Fitting a minibinder to a strand edge on a Tenderia Lcl domain

An exposed strand edge offers backbone groups that need hydrogen-bond partners, while the side chains around it can ask for quite different chemistry. The site considered here, on an Lcl C-terminal domain-containing protein from Tenderia, mixes aromatic rings and small hydrophobic residues with histidines and an arginine. A binder has to cover the greasy parts without stranding the polar ones. All structures and binding effects below are computed predictions, and none is an experimental finding.

The target sequence is: MLSVPAMAQTCDDDKVASAPTSRFKQGNGETVTDSKTGLTWLRCGLGMRWDGASCTGQTLTYDWHSAQRAIEELNRAKRGGRSDWRLPTAAELQSIVETQCFKPAINLDVFPYTPESGFWTDTEAAGFNPRAMIIHFIHGGEYVANKNQSWRVRPVAD

The 64-residue starting binder is: MSDDEYKYVELYVRDLDTGEPFPLGRFSGLNPKLDTILEVVRELVKDSDNFELEIRIIRKKKKK

Here is the predicted structure of the unmutated complex.
């Protein structure tokens, strides 16, 4: 069975990029450091692997608590040469949204094969059912999600 | 139709078992389109059988 065609990102050439490639410095291969925020990001969403040039495989989904445990495993394995990975805050994840684009709203040269889906943050919202924010990269919007739902993860470090 | 009719869109989902609304988000301008926002909402509520969606569209004041 053939898979659905790859994402057809749409970008408005008349707008100024909010997350241009020049803003990000390559770290030790699979990481980039954002010169605007000083934050270091994994280039691949969790579940994918860095092959030396790009991301391969597919992202996995996690409920919020499983996401935190996956981050702990990432730190034990010293992924990207670091042991201080964490979930980003909603503001931090919003900072890598590319407002010039949608489907997905992210710089695919910096973050290859990012799906147009929701990504967990560490920004919580209290209520009857425990909730936390996601950033959904179909358009970069922020949404409140129940922590038992499954979304994707992009680790960040200071 | 022309461009920036809306100041922002607010989305709320109310759990009909508890009656408590919670905001899904606030989006200014007309990017993204409402259909795109609704795709995300469907994803967020796909495991819920008993909810109500409220969409508030706050119009931008023309001129001044």

The binder meets the target mainly through its second strand and first helix. On the strand, Phe22 rests against the target's Arg131 and Val144, and Phe27 against its His139, Gly141 and Tyr143. On the helix, Thr36, Val40, Glu43 and Leu44 cover a surface running from the target's Ile138 and His139 to its Trp151. Each candidate makes paired substitutions in the binder and is compared with the running best, initially this starting design.

P32R/E39D leaves the modelled interaction about as strong as before. The binder's loop residue Pro32 lies against the target's His139. Arginine gives up that contact for a salt bridge to the target's Asp12, but also comes near its positively charged Lys15, so attraction and repulsion may cancel. On the binder's helix, Asp39 only grazes the target's Ile138, much as Glu39 does. The starting design stays.

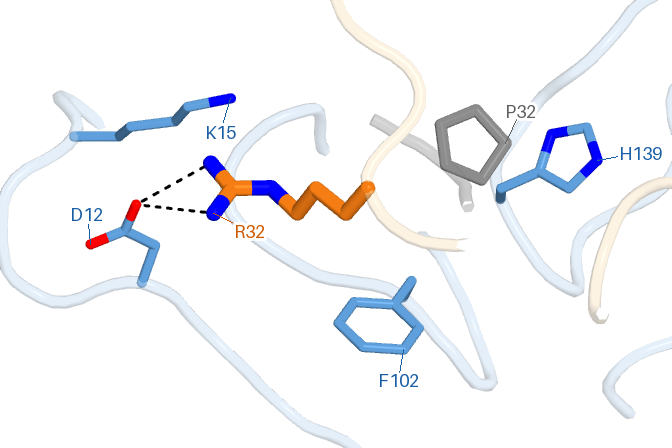
P32R beside the target's Asp12, Lys15, Phe102 and His139, with the old side chain gray, the new one orange and target residues blue. Here and below, any dashes link polar atoms that lie close in one sampled model; a bond that most other predictions lack is treated as absent in the text.

With P32A/N50D, the model finds the binder no more or less likely to bind. Alanine drops the proline's contact with the target's His139, and binder loop position 50 makes no lasting contact as either asparagine or aspartate. The binder's Phe22 also slips off the target's Val144. These contacts appear dispensable, but with no gain the pair is set aside.

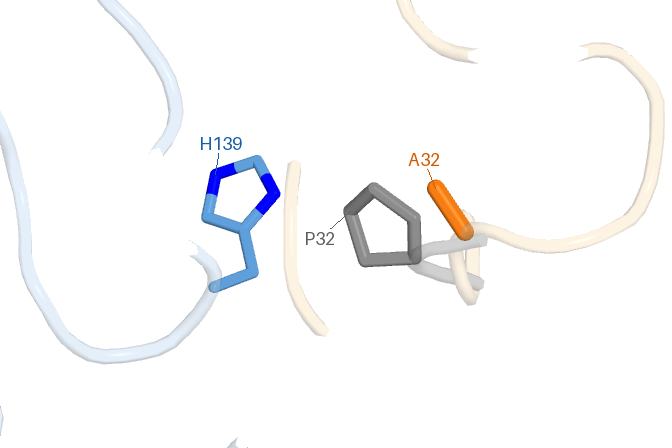
P32A and the target's His139.

L24H/E43Q is expected to reduce affinity. The binder's Glu43 hydrogen-bonds to the target's His136 and lies against its Trp151, while Leu24, on the second strand, brushes target residues Glu142 to Val144. Glutamine removes a charge that may suit the histidine, and His24 puts a polar ring by the strand edge. The model cannot place this candidate reliably, so either explanation is tentative.

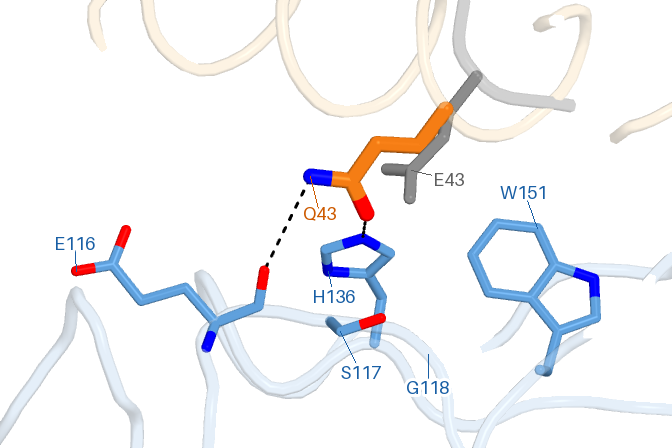
E43Q among the target's Glu116, Ser117, Gly118, His136 and Trp151.

E43L/L44F is predicted to destabilize the complex severely. The binder's Leu44 nestles among the target's Tyr143, Ala145 and Trp151, and its backbone hydrogen-bonds to the target's Gln149. Phenylalanine is also hydrophobic, but may be too broad and rigid for that space. Leucine at binder position 43, meanwhile, cannot hydrogen-bond to the target's His136. No trustworthy arrangement emerges to tell these effects apart.

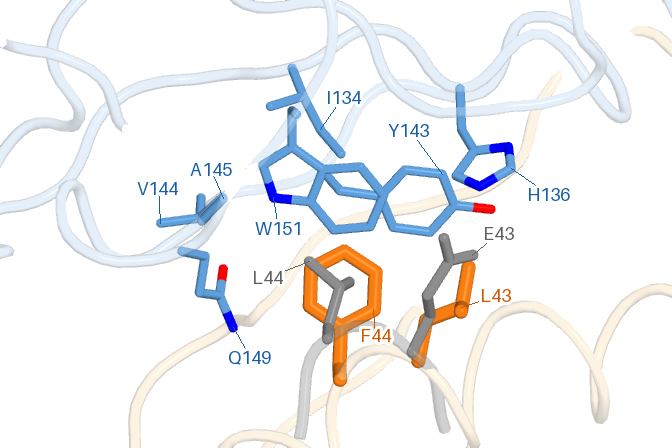
L44F and E43L with the target's Ile134, His136, Tyr143, Ala145, Gln149 and Trp151.

For E20D/N31F, predicted affinity is essentially unchanged. The binder's Glu20, on the second strand, only skims the target's Phe128. The shorter aspartate settles against that ring, hydrogen-bonds to the target's Asn129 and forms a salt bridge with its Arg131. In the binder's loop, Phe31 loses the asparagine's faint contact with the target's Lys15. The new polar bonds bring no net benefit, perhaps because exposed groups already interact well with water, and the pair is not kept.

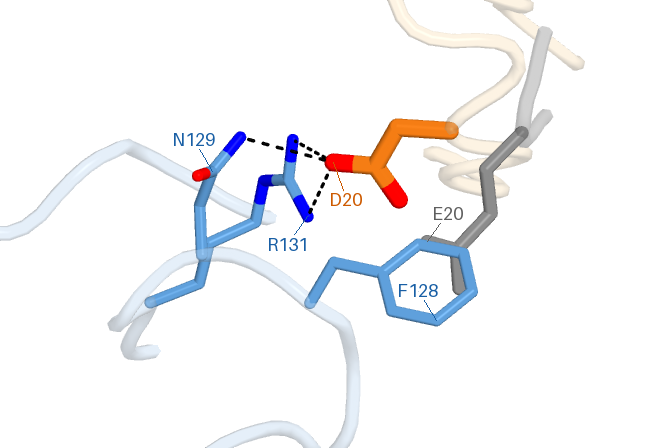
E20D near the target's Phe128, Asn129 and Arg131.

F27L/L44A makes the binder far less likely to bind, by the model. Both substitutions shrink hydrophobic side chains that meet the target's Tyr143, one from the binder's strand and one from its helix. Alanine in particular is unlikely to span the target's Tyr143, Ala145 and Trp151 as Leu44 does. Lost packing is a reasonable inference, although the candidate's position on the target is uncertain.

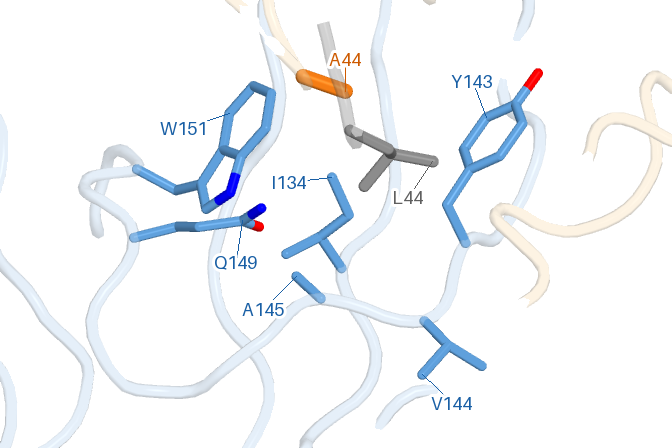
L44A facing the target's Ile134, Tyr143, Val144, Ala145, Gln149 and Trp151.

Y8V/F27M is expected to enhance affinity. The binder's Met27 keeps the phenylalanine's contacts with the target's His139, Gly141 and Tyr143. Nearby, the binder's Leu30 now rests on the target's Gly140 and its Thr36 hydrogen-bonds to His139, although its Phe22 leaves Val144. A flexible thioether chain may let the surfaces settle together more easily than a rigid ring does. Binder position 8, on the first strand, stays clear of the target, but valine favors strands and could help the fold, so the credit cannot be divided. This becomes the running best.

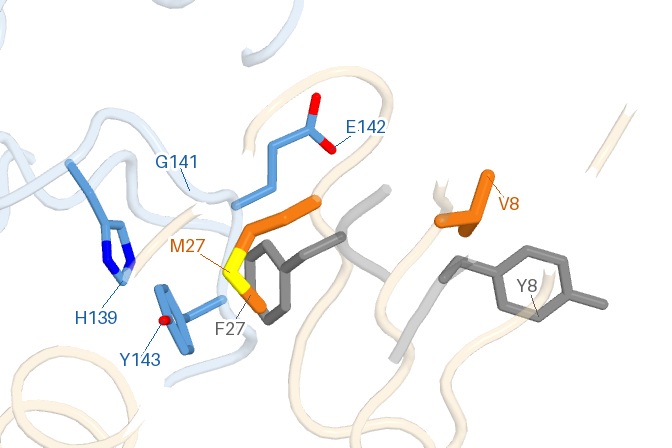
F27M and Y8V, shown with the target's His139, Gly141, Glu142 and Tyr143.

The modelled interaction gets weaker with I37M/E43D. On the binder's helix, Met37 reaches the target's His139 and Tyr143 more fully than isoleucine does, and Lys33 gains contact with the target's Phe102. Asp43, however, loses the hydrogen bond to the target's His136 and hardly reaches its Trp151, suggesting that charge is not enough without the glutamate's length. The binder's Leu11 and Met27 also come off the target's Tyr143, and its Leu30 off Gly140. The running best stands.

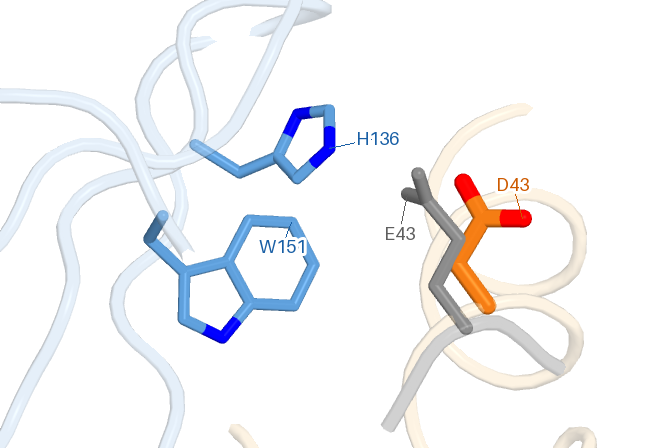
E43D with the target's His136 and Trp151.

L11K/L44K brings a large drop in expected affinity. The binder's Leu11, on the first strand, and Leu44 both lie against the target's Tyr143. Lysines there would have to shed water from their charged ends to occupy a largely nonpolar patch. That cost is a plausible cause, though the model gives no dependable structure in which to check it.

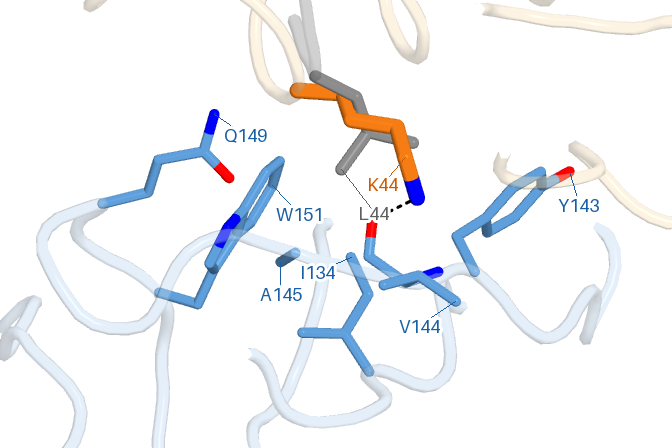
L44K set against the target's Ile134, Tyr143, Val144, Ala145, Gln149 and Trp151.

P21F/P32A is predicted to stabilize the complex. Neither new residue holds a contact with the target, and Ala32 again gives up His139. The gains lie elsewhere: the binder's Glu20 forms a salt bridge with the target's Arg131, its Asn31 hydrogen-bonds to the backbone of Thr99, and its Ile37 meets His139, while its Leu30 leaves Gly140. Replacing Pro21 restores a backbone NH and may let the binder's second strand sit more regularly. P32A gave no gain earlier, which points toward position 21, but its partner and background differed then. Both substitutions are carried forward.

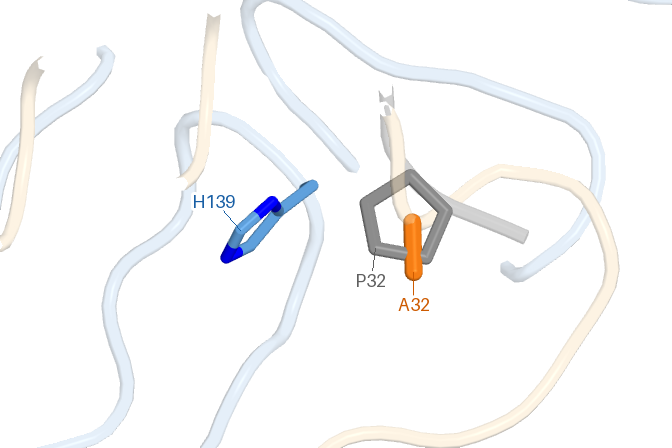
P32A shown next to the target's His139.

With F22Y/I58V, the modelled interaction gets stronger. The binder's Tyr22 lies against the target's Arg131 as phenylalanine does, and its electron-rich ring and hydroxyl may better suit that charged neighbor. Val58, on the binder's third strand, stays away from the target like the isoleucine it replaces. The binder's Leu30 and Ala32 now touch the target's Gly140 and His139, respectively, while the recent Asn31 and Ile37 contacts disappear. This exchange does not clearly explain the gain, but the candidate takes over as the running best.

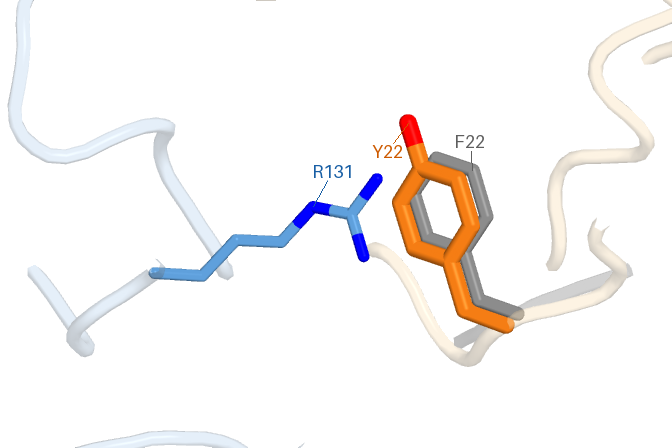
F22Y alongside the target's Arg131.

By the model, E39H/L44R is much less likely to bind. The binder's Glu39 has only a glancing contact with the target's Ile138, so suspicion falls mainly on Arg44, which would bring a bulky charged group to the target's Tyr143, Ala145 and Trp151. Its placement is unreliable, as with the other replacements of Leu44. Larger, smaller and charged residues have all fared poorly there, although always alongside another substitution.

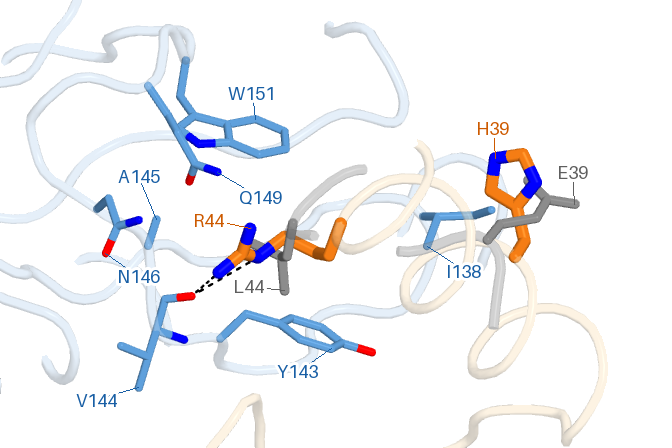
L44R and E39H with the target's Ile138, Tyr143, Ala145, Asn146, Gln149 and Trp151.

D35E/N50D lowers the predicted affinity. Neither binder position, in the helix or the loop, has a steady target partner before or after. Even so, the binder's Glu20 loses its packing and backbone hydrogen bond with the target's Phe128, and its Leu30 leaves Gly140, while its Tyr22 gains a hydrogen bond to Arg131. The effect seems indirect, and the contacts do not reveal its cause.

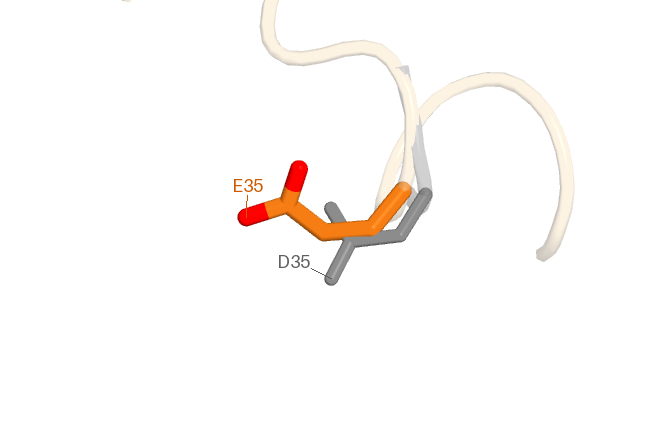
D35E, with no target residue near enough to be drawn.

The complex is predicted to be destabilized by F21A/N50D. Again neither position engages the target, yet the binder's Leu30 and Ala32 lift away from the target's Gly140 and His139. Phenylalanine may support the binder's second strand better than alanine does, but N50D is present too and could contribute. Phe21 stays.

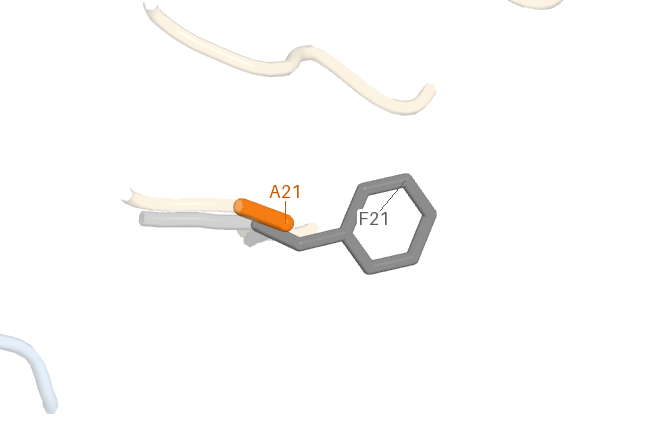
F21A, which has no target residue close enough to show.

P23L/E39W leaves the binder less likely to bind in the model. Leu23, on its second strand, only brushes the target's Val144, as proline does, and even the large Trp39 makes no more than a marginal contact with the target's Ile138. The binder's Thr36 also loses its hydrogen bond to the target's His139. The added hydrophobic bulk apparently finds nothing to fill.

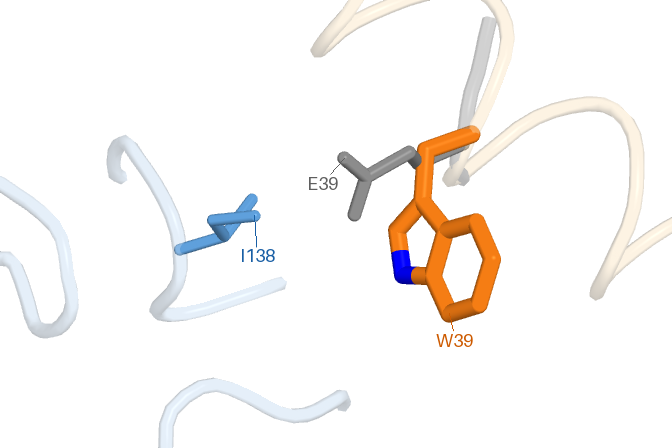
E39W near the target's Ile138.

Affinity is expected to fall with P23E/T36S. The binder's Glu23 remains at the fringe of the target's Val144. Ser36 still touches the target's Ile138 but loses the hydrogen bond to His139, and the binder's Leu30 leaves Gly140. Serine retains a hydroxyl, so threonine's methyl group may help to aim it. Losing Pro23 could also matter, since both candidates that replace it do worse.

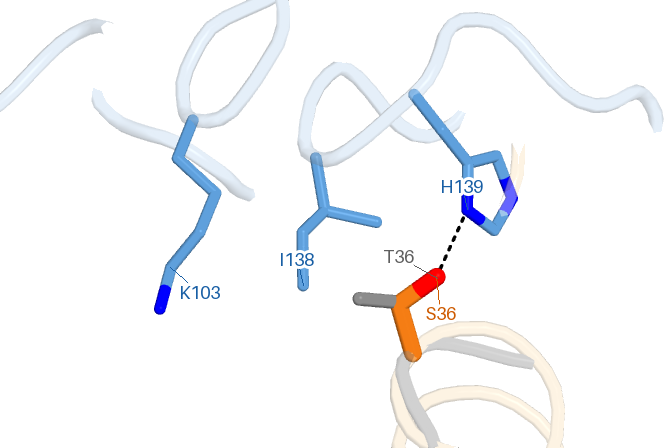
T36S with the target's Lys103, Ile138 and His139.

R26Y/E39D has little effect on the predicted stability of the complex. Binder position 26 pairs with the target's Glu142 through a backbone-to-backbone hydrogen bond, which tyrosine makes just as arginine does, and this probably explains the tolerance. The binder's Asp39 drifts clear of the target's Ile138, while its Ile37 regains His139. The running best is unchanged.

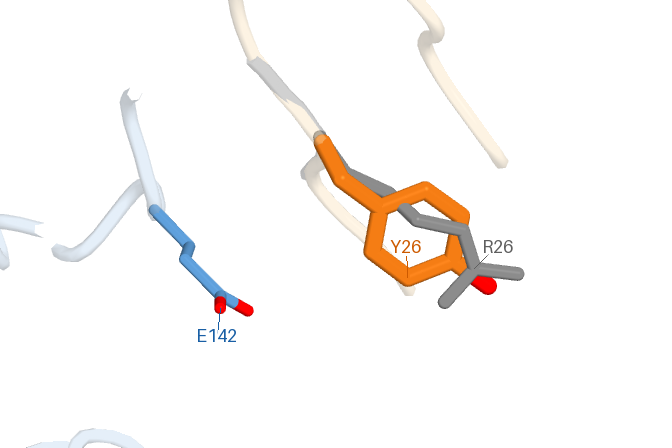
R26Y beside the target's Glu142.

M27Q/E39L weakens the modelled interaction. The binder's Gln27 still touches the target's His139 and Gly141 and adds hydrogen bonds to their backbone, but no longer reaches Tyr143. The binder's Leu39 finds no partner, and although its Arg26 gains packing on the target's Glu142, its Leu30 and Ala32 lose Gly140 and His139. The new polar bonds seem a poor trade for nonpolar cover over the tyrosine, so Met27 is retained.

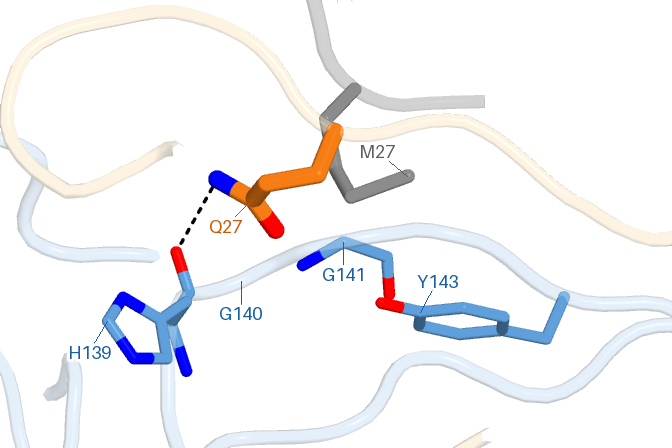
M27Q among the target's His139, Gly140, Gly141 and Tyr143.

The best design overall carries Y8V/P21F/F22Y/F27M/P32A/I58V. It is predicted to be far more likely to bind than the starting design, and the model is confident in its interface.

Its sequence is: MSDDEYKVVELYVRDLDTGEFYPLGRMSGLNAKLDTILEVVRELVKDSDNFELEIRIVRKKKKK

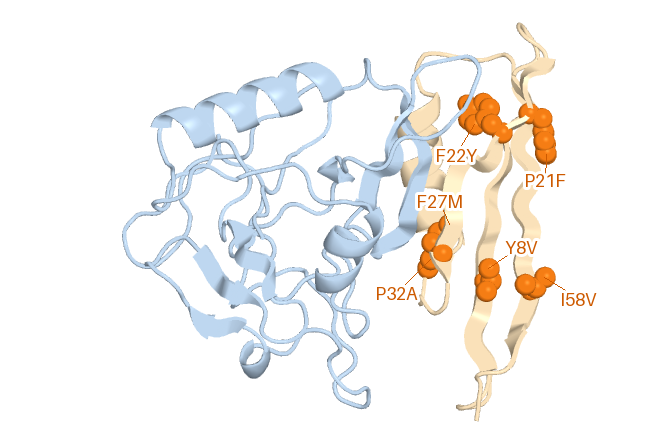
The final complex, with the target pale blue, the binder pale orange and the side chains that differ from the start as orange spheres.

The predictions favor a binder that pairs with the target's strand edge and covers Tyr143 with fitted nonpolar side chains. The backbones of binder residues 24 and 26 hydrogen-bond to the target's Val144 and Glu142, while the binder's Leu11, Met27, Val40 and Leu44 surround the tyrosine. Leucine is preferred at position 44, where it also meets the target's Ala145 and Trp151, and flexible, nonpolar methionine suits position 27.

Around that core, the model favors glutamate at binder position 43 to reach the target's His136 and Trp151, threonine at 36 for its Ile138 and His139, and Glu20 with an aromatic residue at 22 for its Phe128 and Arg131. The binder's Phe21 and Pro23 seem worth keeping despite little direct contact. Since every substitution comes in a pair, these individual preferences remain inferences. The predictions argue against adding charge over the target's Tyr143, resizing binder residue 44, shortening or neutralizing Glu43, and adding hydrophobic bulk at position 39, where it finds little to touch.